# Shaping a nanobody against a TfoX/Sxy regulator

A methionine sits between two prolines in a loop of the target, the TfoX/Sxy family transcriptional regulator of competence genes from Terracoccus luteus. The surface around it includes a short strand and helices rich in acidic residues.

Target sequence: MSTSDEAGVQAVDEARESFVDLLPMGPDIELRRMFGTLAALVDGHVFALVLGDQIGVKVGEAGRSELSRMPGSAPLLLGGRPMVSFPALPPGLDDDEVHAWLSRARDHVVAHPPQPRRRRR

Starting nanobody, 119 residues: EVQLQESGGGLVQAGGSLRLSCAASGRTLSGFTMGWFRQAPGKEREFVAEISRRSGNTYYADSVKGRFTISRDNAKNTVYLQMNSLKPEDTAVYYCAAQDYGPGLENYWGQGTQVTVSS

Backbone model:
């Protein structure tokens, strides 16, 4: 039996517990289970989610660029497809860093709420 | 199912101190991330401080860092906000919040307590 299986299960459990423990408070913040993820929403819009052993954060182009330059950075994969809007936090961040990224994601989504494209004739 | 009651607000002069309390009934607070928010007249409710349920880590708004301290006493089922070096800008209604991101995904708010800081 490979030790990687037990390490993988512990990493998934740790990522989910870290996500829940470090999620910033707010009157408009909710958690929702969605398709094998646990998602955090602000005003009904997803700003972060945990999938497997990864935490993804919707932090806009600047935040995506910063995360992409960090060692261990990777996109979140859902069913093998990358969730480009939710770059994953790299491994090894401490609690304060995780909380800061989650807070940045919430603030980004509040400032830039997704809006459907208006249909034109 | 959780009732939150704030106390400790009042009128205080600038530079003074107050300690807010948030007592909970119905369930123990140890399962909740606890926080304080405030709302001044004509402004949106803003985050002040929080204490994480498992790690016990504390986080503060920039405007209160170094002056305010959140803490909890699980034996008394109570969360505190120690407010030092108060400024008139701290005048607001202060709300306690309890957030359980477990299976129930529950949020609870207190009724608020007024803090007024005079110069």
């Amino acid at each position: 039996m490979s030790t990687s299986d037990e390490a993988g299960v512990q990493a998934v459990d740790e990522a989910r517990e870290s996500f829940v423990d470090l999620l910033p408070m707010g009157p408009d913040i909710e958690l929702r289970r969605m398709f094998g993820t646990l998602a955090a929403l602000v005003d009904g819009h997803v700003f972060a989610l945990v999938l497997g052993d990864q935490i993804g954060v919707k932090v806009g182009e600047a935040g995506r660029s910063e995360l992409s330059r960090m060692p261990g950075s990777a996109p979140l994969l859902l069913g093998g497809r990358p969730m480009v809007s939710f770059p994953a936090l790299p491994p090894g961040l401490d609690d304060d860093e995780v909380h800061a990224w989650l807070s940045r994601a919430r603030d980004h989504v509040v400032a830039h709420p997704p809006q459907p494209r208006r249909r034109r004739r | 199912e959780v009732q939150l009651q704030e106390s400790g607000g009042g009128l205080v002069q600038a530079g003074g101190s107050l300690r807010l309390s948030c007592a909970a009934s119905g369930r123990t607070l140890s399962g909740f991330t606890m926080g304080w928010f405030r709302q001044a007249p004509g402004k949106e409710r803003e985050f002040v401080a929080e204490i994480s349920r498992r790690s016990g880590n504390t986080y503060y708004a920039d405007s209160v860092k170094g002056r305010f301290t959140i803490s909890r006493d699980n034996a008394k089922n109570t969360v505190y906000l120690q407010m030092n070096s108060l400024k008139p800008e701290d005048t607001a209604v202060y709300y306690c919040a309890a957030q359980d991101y477990g299976p129930g995904l529950e949020n609870y708010w207190g009724q608020g307590t007024q803090v007024t800081v005079s110069s």

Nothing here is measured: structures are predicted, and each change's effect is inferred from how a model rates the interface. Each mutant is built on, and compared with, the best design so far, called the reference. Changed residues belong to the nanobody and their partners to the target. Numbering is sequential along each chain, with no antibody scheme.

## CDR2 and the acidic helices

Arg54Asn changes a CDR2 residue with no assignable contacts, since the model cannot place the starting nanobody reliably. Predicted binding is essentially unchanged. The placement stays uncertain, so this says little about the position, and the start remains the reference.

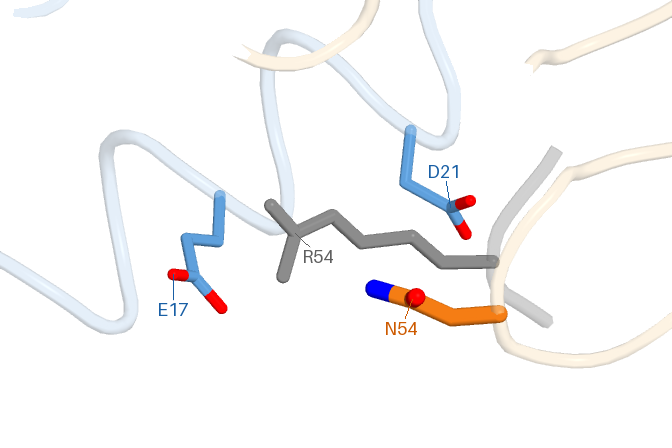
Arg54Asn near target Glu17 and Asp21, with the old side chain gray, the new one orange and target residues blue. The close-ups each come from a single predicted structure, whose polar contacts are dashed; the text follows the consensus of the predictions, so the two can differ.

Ser52Lys lengthens another CDR2 residue that has no defined partner. This mutant comes out far ahead in the prediction and becomes the reference. A definite complex appears, with Lys52 hydrogen bonding to the backbone of target Asp21 and Leu23 and lying against Asp21 and Leu22. Lysine probably reaches carbonyl oxygens at the helix end that serine cannot, and its charge suits the acidic surroundings.

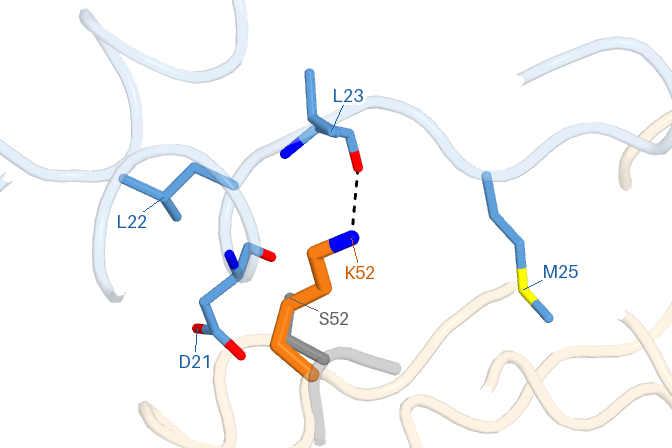
Ser52Lys with target Asp21, Leu22, Leu23 and Met25.

Ala97Val enlarges a residue at the base of CDR3 that only grazes target Met25. The change is computed to be about neutral and is not kept. Valine makes fuller contact with the methionine, apparently to no advantage.

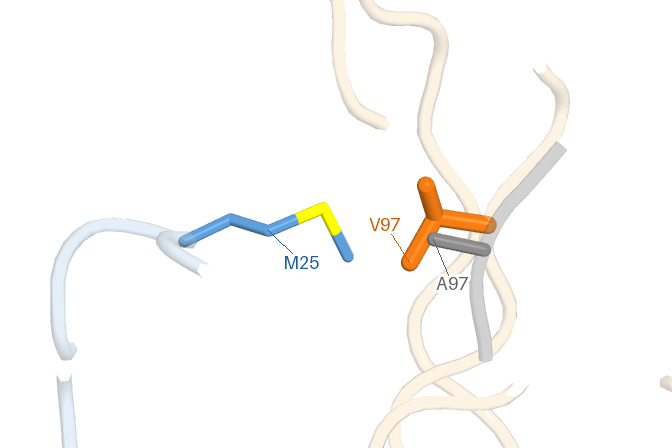
Ala97Val beside target Met25.

Tyr59Asp removes a CDR2 ring that rests against target Asp96 and His99 and hydrogen bonds to Asp96. Predicted binding is sharply reduced, and the model no longer settles on a complex. Aspartate gives up both the broad surface and the hydrogen bond donor, and likely adds repulsion from target Asp95 and Asp96.

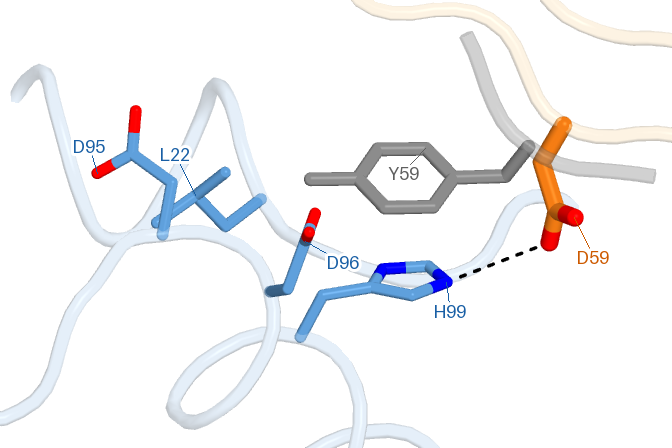
Tyr59Asp with target Leu22, Asp95, Asp96 and His99.

## CDR2 and its neighboring loops

In Gly35Leu/Arg53Tyr/Ser55Asn/Asn57Glu, the original Gly35 and Arg53 brush target Met25 and Asp21 respectively, while Ser55 hydrogen bonds to Asp21 and Asn57 to Asp95. The mutant falls far behind in the prediction, with no dependable placement. Glutamate beside Asp95 is a plausible liability, though any of the four changes could contribute.

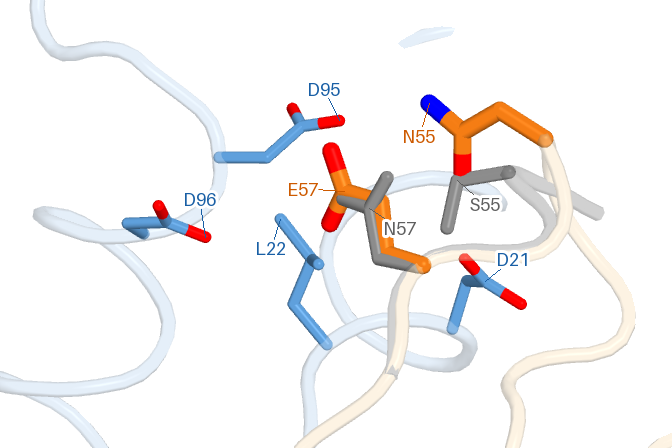
Ser55Asn and Asn57Glu, overlaid on the reference complex, with target Asp21, Leu22, Asp95 and Asp96.

Thr33Ser/Lys52Ser/Arg54Ser/Tyr59Met alters the threonine touching target Met25, the lysine at the helix end, an arginine salt-bridged to Glu17 and the tyrosine against Asp96 and His99. The set is computed to be strongly unfavorable. The complex becomes undefined, as it was before lysine replaced Ser52, but that reversion is not tested alone here.

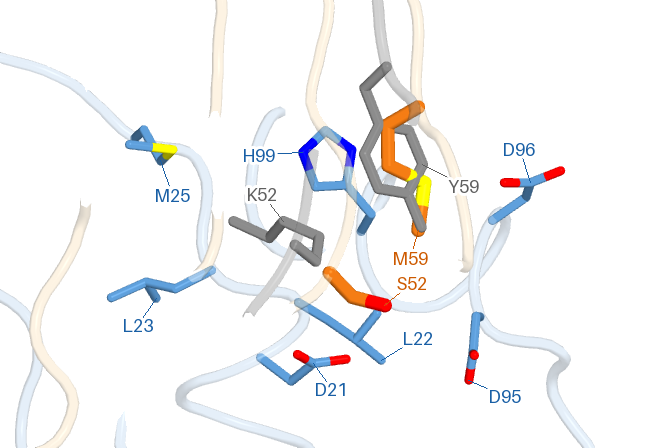
Tyr59Met and Lys52Ser with target Asp21, Leu22, Leu23, Met25, Asp95, Asp96 and His99.

Gly35Leu/Glu50Phe/Tyr59Asp/Asn107Thr again changes Gly35 near target Met25 and Tyr59 against Asp96. Glu50 touches Met25 and hydrogen bonds to His99, and Asn107 skims Gly26, Pro27 and Ile29. Predicted binding is greatly reduced, and no clear arrangement emerges. Tyr59Asp does this by itself, so the other changes cannot be judged.

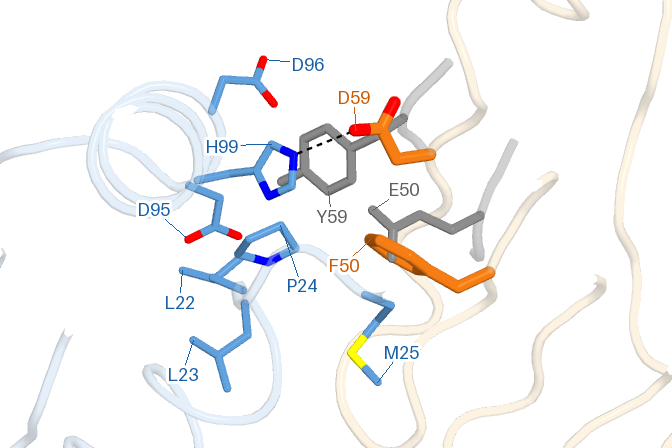
Glu50Phe and Tyr59Asp with target Leu22, Leu23, Pro24, Met25, Asp95, Asp96 and His99.

## CDR3, the methionine loop and the strand

Thr33Asn/Gln99Ala/Tyr101Thr/Gly102Ile changes two residues touching target Met25 (Thr33 and Gln99), a tyrosine against Val20 and a glycine with no persistent partner. The combination is computed to be strongly favorable and becomes the reference.

Asn33 stays against Met25 and adds a hydrogen bond to the backbone of Asp21. Ala99 and Thr101 keep their predecessors' contacts with less bulk, while Ile102 finds no lasting partner. Elsewhere, nanobody Arg53 gains a salt bridge to Glu17, and nanobody Pro103 meets the strand at Leu31 and Arg32. Smaller side chains may let CDR3 settle closer, but no single change can be credited.

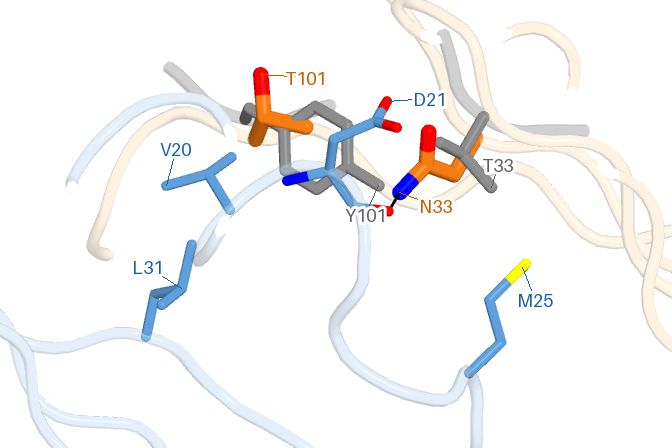
Tyr101Thr and Thr33Asn with target Val20, Asp21, Met25 and Leu31.

Gly35Ile/Ser55Asp/Ala99Ser/Asn107Ser involves Gly35 and Ala99 beside target Met25, Ser55 bonded to Asp21, and Asn107, which now hydrogen bonds to the backbone of Gly26. It comes out far behind in the prediction, and its position on the target is unresolved. An aspartate between target Asp21 and Asp95 may be repelled, and isoleucine may crowd Met25.

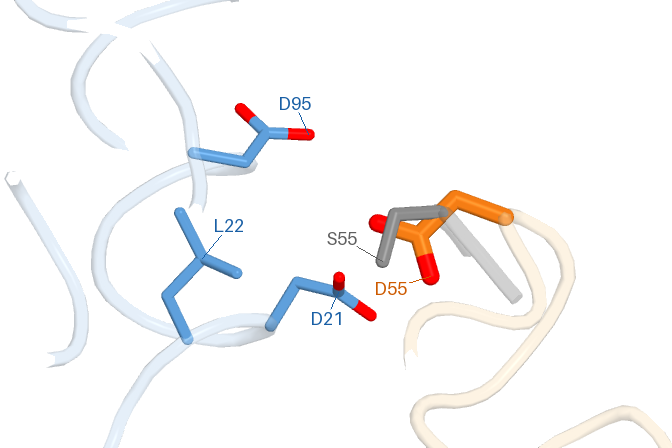
Ser55Asp, overlaid on the reference complex, with target Asp21, Leu22 and Asp95.

Gly35Asp/Arg53Glu/Pro103Ser/Gly104Asn changes the glycine near target Met25, the arginine paired with Glu17, and the CDR3 tip. There Pro103 lies against Leu31, Arg32, Arg33 and Leu38, and Gly104 bonds backbone to backbone with Leu31. Predicted binding is heavily reduced, leaving no trustworthy complex. Charge reversal opposite Glu17 and loss of the proline ring are both plausible causes.

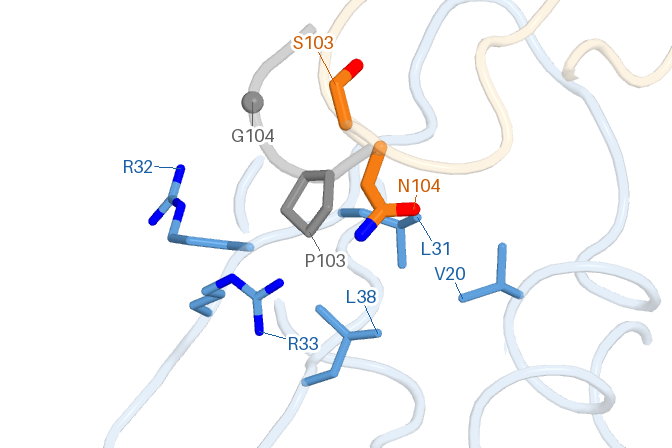
Pro103Ser and Gly104Asn, overlaid on the reference complex, with target Val20, Leu31, Arg32, Arg33 and Leu38.

## Side chains facing Glu17, Asp21 and Met25

Arg53Met takes the charge from a residue that forms a salt bridge with target Glu17 and bonds through its backbone to Asp21. This is computed to be unfavorable. Met53 retains the backbone bond, and nanobody Arg54 takes over the pairing with Glu17. That seems an incomplete replacement, suggesting that the charge at 53 is useful in its own right.

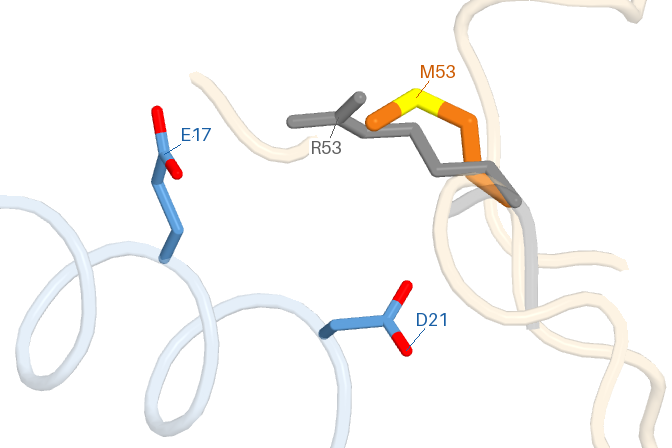
Arg53Met with target Glu17 and Asp21.

Lys52Arg/Arg53His/Ala99Ser/Gly104Leu replaces the residues engaging the target's helix end, Glu17, Met25 and Leu31, respectively. The prediction puts this mutant far behind. Arg52 still bonds to the backbone of Asp21 and Leu23, but His53 loses the salt bridge, and Ser99 and Leu104 only graze their partners. Nanobody Asn33 slips off Met25 and Pro103 off Leu31, while Leu105 picks up Ile29. The damage appears spread across the interface.

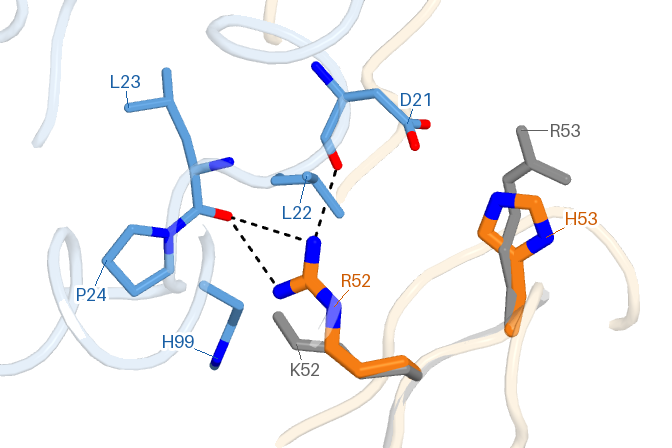
Lys52Arg and Arg53His, with the reference overlaid on the mutant complex, near target Asp21, Leu22, Leu23, Pro24 and His99.

Arg54Lys/Asn57Phe/Tyr59Phe/Ala99Ser changes the arginine along target Glu17 and Asp21, the hydrogen bond partners of Asp95 and Asp96, and the alanine against Met25. Predicted binding is again much reduced. Both phenylalanines touch the target but cannot make the old hydrogen bonds. Lys54 pairs with Glu17 as nanobody Arg53 lets go, and contact with Met25 thins. These lost polar and nonpolar contacts may add up.

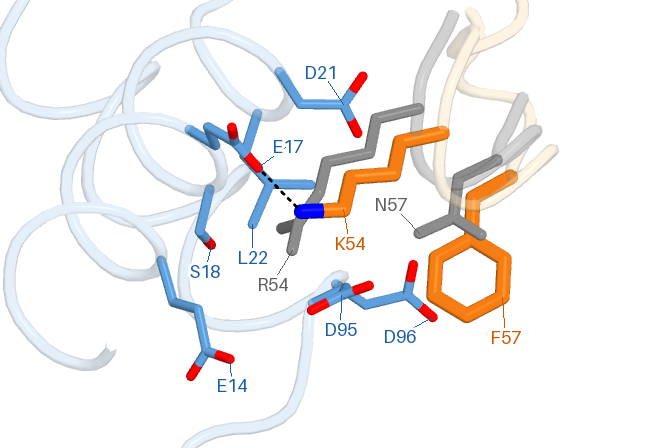
Arg54Lys and Asn57Phe with target Glu14, Glu17, Ser18, Asp21, Leu22, Asp95 and Asp96.

Ala97Ile returns to the alanine at the edge of target Met25. It comes out behind in the prediction. Isoleucine reaches the methionine, but nanobody Asn33 and Ala99 lose touch with it, and Glu50 loses a hydrogen bond to its backbone. Since valine was neutral in an earlier reference, the space probably tolerates only a little extra bulk.

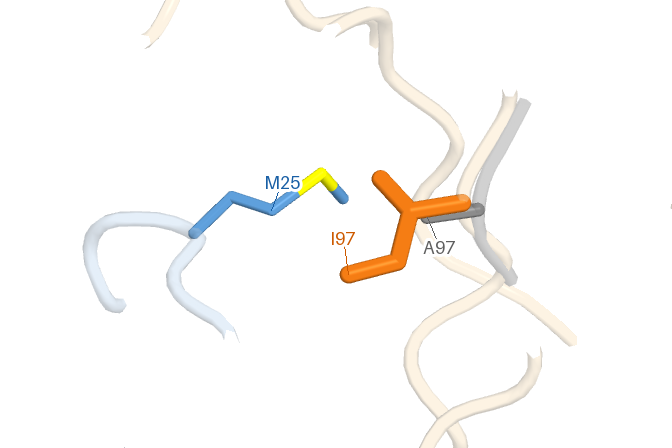
Ala97Ile beside target Met25.

## The Asp95 edge and the CDR3 tip

Ser55His replaces a serine that hydrogen bonds to target Asp21 through both side chain and backbone. Predicted binding is improved, and this mutant becomes the reference. His55 bonds to Asp95 instead. Its longer side chain plausibly strengthens the hold on that helix, while neighboring nanobody residues continue to engage Asp21.

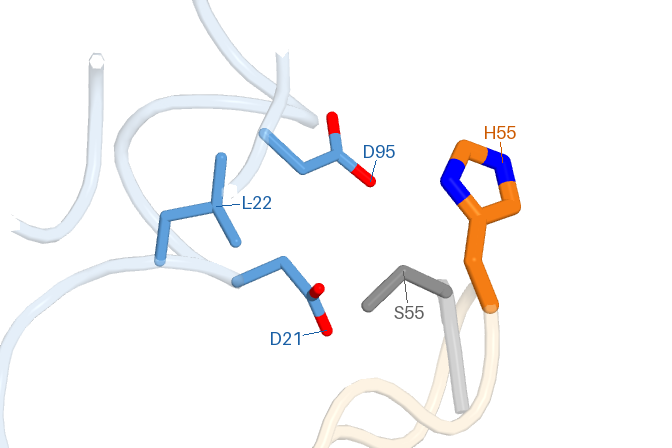
Ser55His with target Asp21, Leu22 and Asp95.

Gly104Tyr puts a large ring on the residue whose backbone bonds to target Leu31. The prediction has it roughly level, and it is not kept. The bond disappears, Tyr104 only skims Leu31 and Arg33, and nanobody Pro103 and Ala99 shed some contacts. Nanobody Leu105 moves onto Leu31, which may compensate.

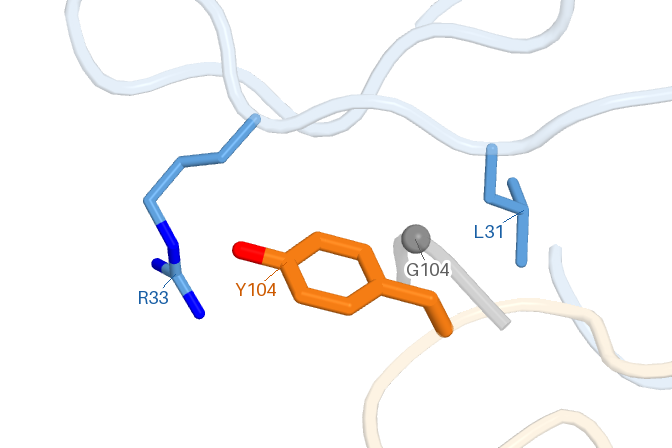
Gly104Tyr with target Leu31 and Arg33.

Arg54Lys/His55Thr/Pro103Gly/Asn107Thr changes an arginine now salt-bridged to target Glu14, the histidine bonded to Asp95, the proline against the strand and the asparagine bonded to Gly26. Together they are computed to be very unfavorable. Lys54 pairs with Glu17 instead, Thr55 keeps only faint contacts, and Gly103 and Thr107 hold nothing consistently. Nanobody Gly104 also loses its bond to Leu31. Both loops seem to loosen, so no one change can be blamed.

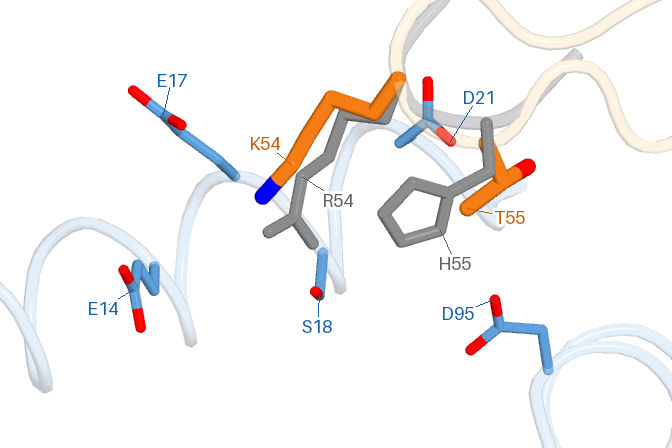
Arg54Lys and His55Thr with target Glu14, Glu17, Ser18, Asp21 and Asp95.

Asn57Phe, this time alone, swaps a small polar residue resting against target Asp95 for an aromatic one. Predicted binding is steeply reduced. The ring still touches Asp95, but nanobody His55 loses its bond to that residue and Arg53 its salt bridge to Glu17. A bulky nonpolar group beside the carboxylate likely displaces CDR2, which could also account for part of the earlier loss involving Phe57.

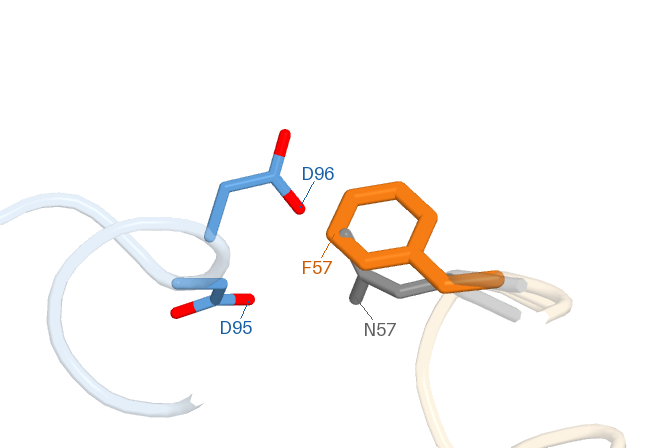
Asn57Phe with target Asp95 and Asp96.

Gly104Ser gives a small polar side chain to the glycine bonded to target Leu31. Predicted binding is about unchanged, and the reference stays. Ser104 has no lasting contact, nanobody Pro103 leaves Leu31 and Arg33, and framework Phe37 leaves Pro27. As with tyrosine, nanobody Leu105 steps in against Leu31, suggesting that the tip has more than one way to meet the strand.

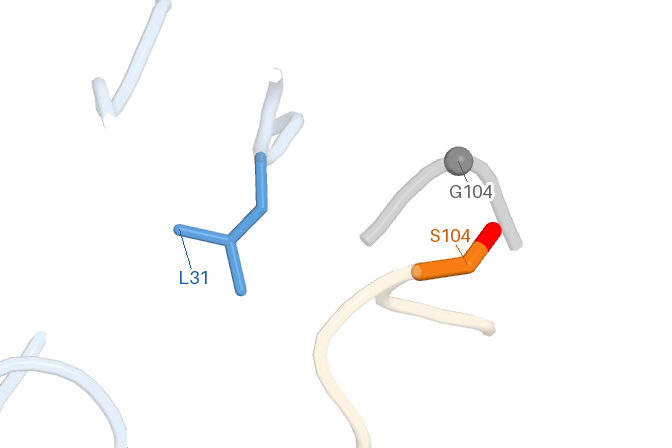
Gly104Ser beside target Leu31.

## The whole interface

The best design overall carries Thr33Asn/Ser52Lys/Ser55His/Gln99Ala/Tyr101Thr/Gly102Ile. It comes out far ahead of the start in the prediction, with a confidently modelled interface.

Final sequence: EVQLQESGGGLVQAGGSLRLSCAASGRTLSGFNMGWFRQAPGKEREFVAEIKRRHGNTYYADSVKGRFTISRDNAKNTVYLQMNSLKPEDTAVYYCAAADTIPGLENYWGQGTQVTVSS

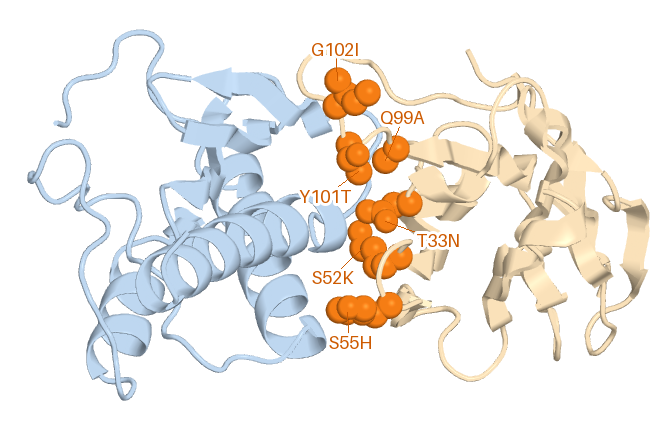
The final complex, with the target pale blue, the nanobody pale orange and side chains that differ from the start as orange spheres.

The predictions favor a positively charged, hydrogen bonding CDR2 against the acidic helices. Nanobody Lys52 engages the backbone of target Asp21 and Leu23, while Arg53 and Arg54 pair with Glu17 and Glu14. Toward target Asp95, Asp96 and His99, the preferred set is histidine at 55, a small polar asparagine at 57 and tyrosine at 59. Single changes support the choices at 52, 53, 55, 57 and 59, whereas the case for Arg54 rests on contacts and combined changes.

Around target Met25, the models favor leaving room, with small residues at nanobody positions 97 and 99 and probably at 35, which is never changed alone. Nanobody Glu50, Asn107 and framework Phe37 and Trp109 hold the same target loop. Pro103 supplies a compact nonpolar contact with the strand and looks worth keeping, while position 104 accepts glycine, serine or tyrosine about equally.

The predictions argue against acidic side chains facing the target's carboxylates, an uncharged residue at 53, phenylalanine at 57, and enough bulk at 97 to push neighboring residues off Met25.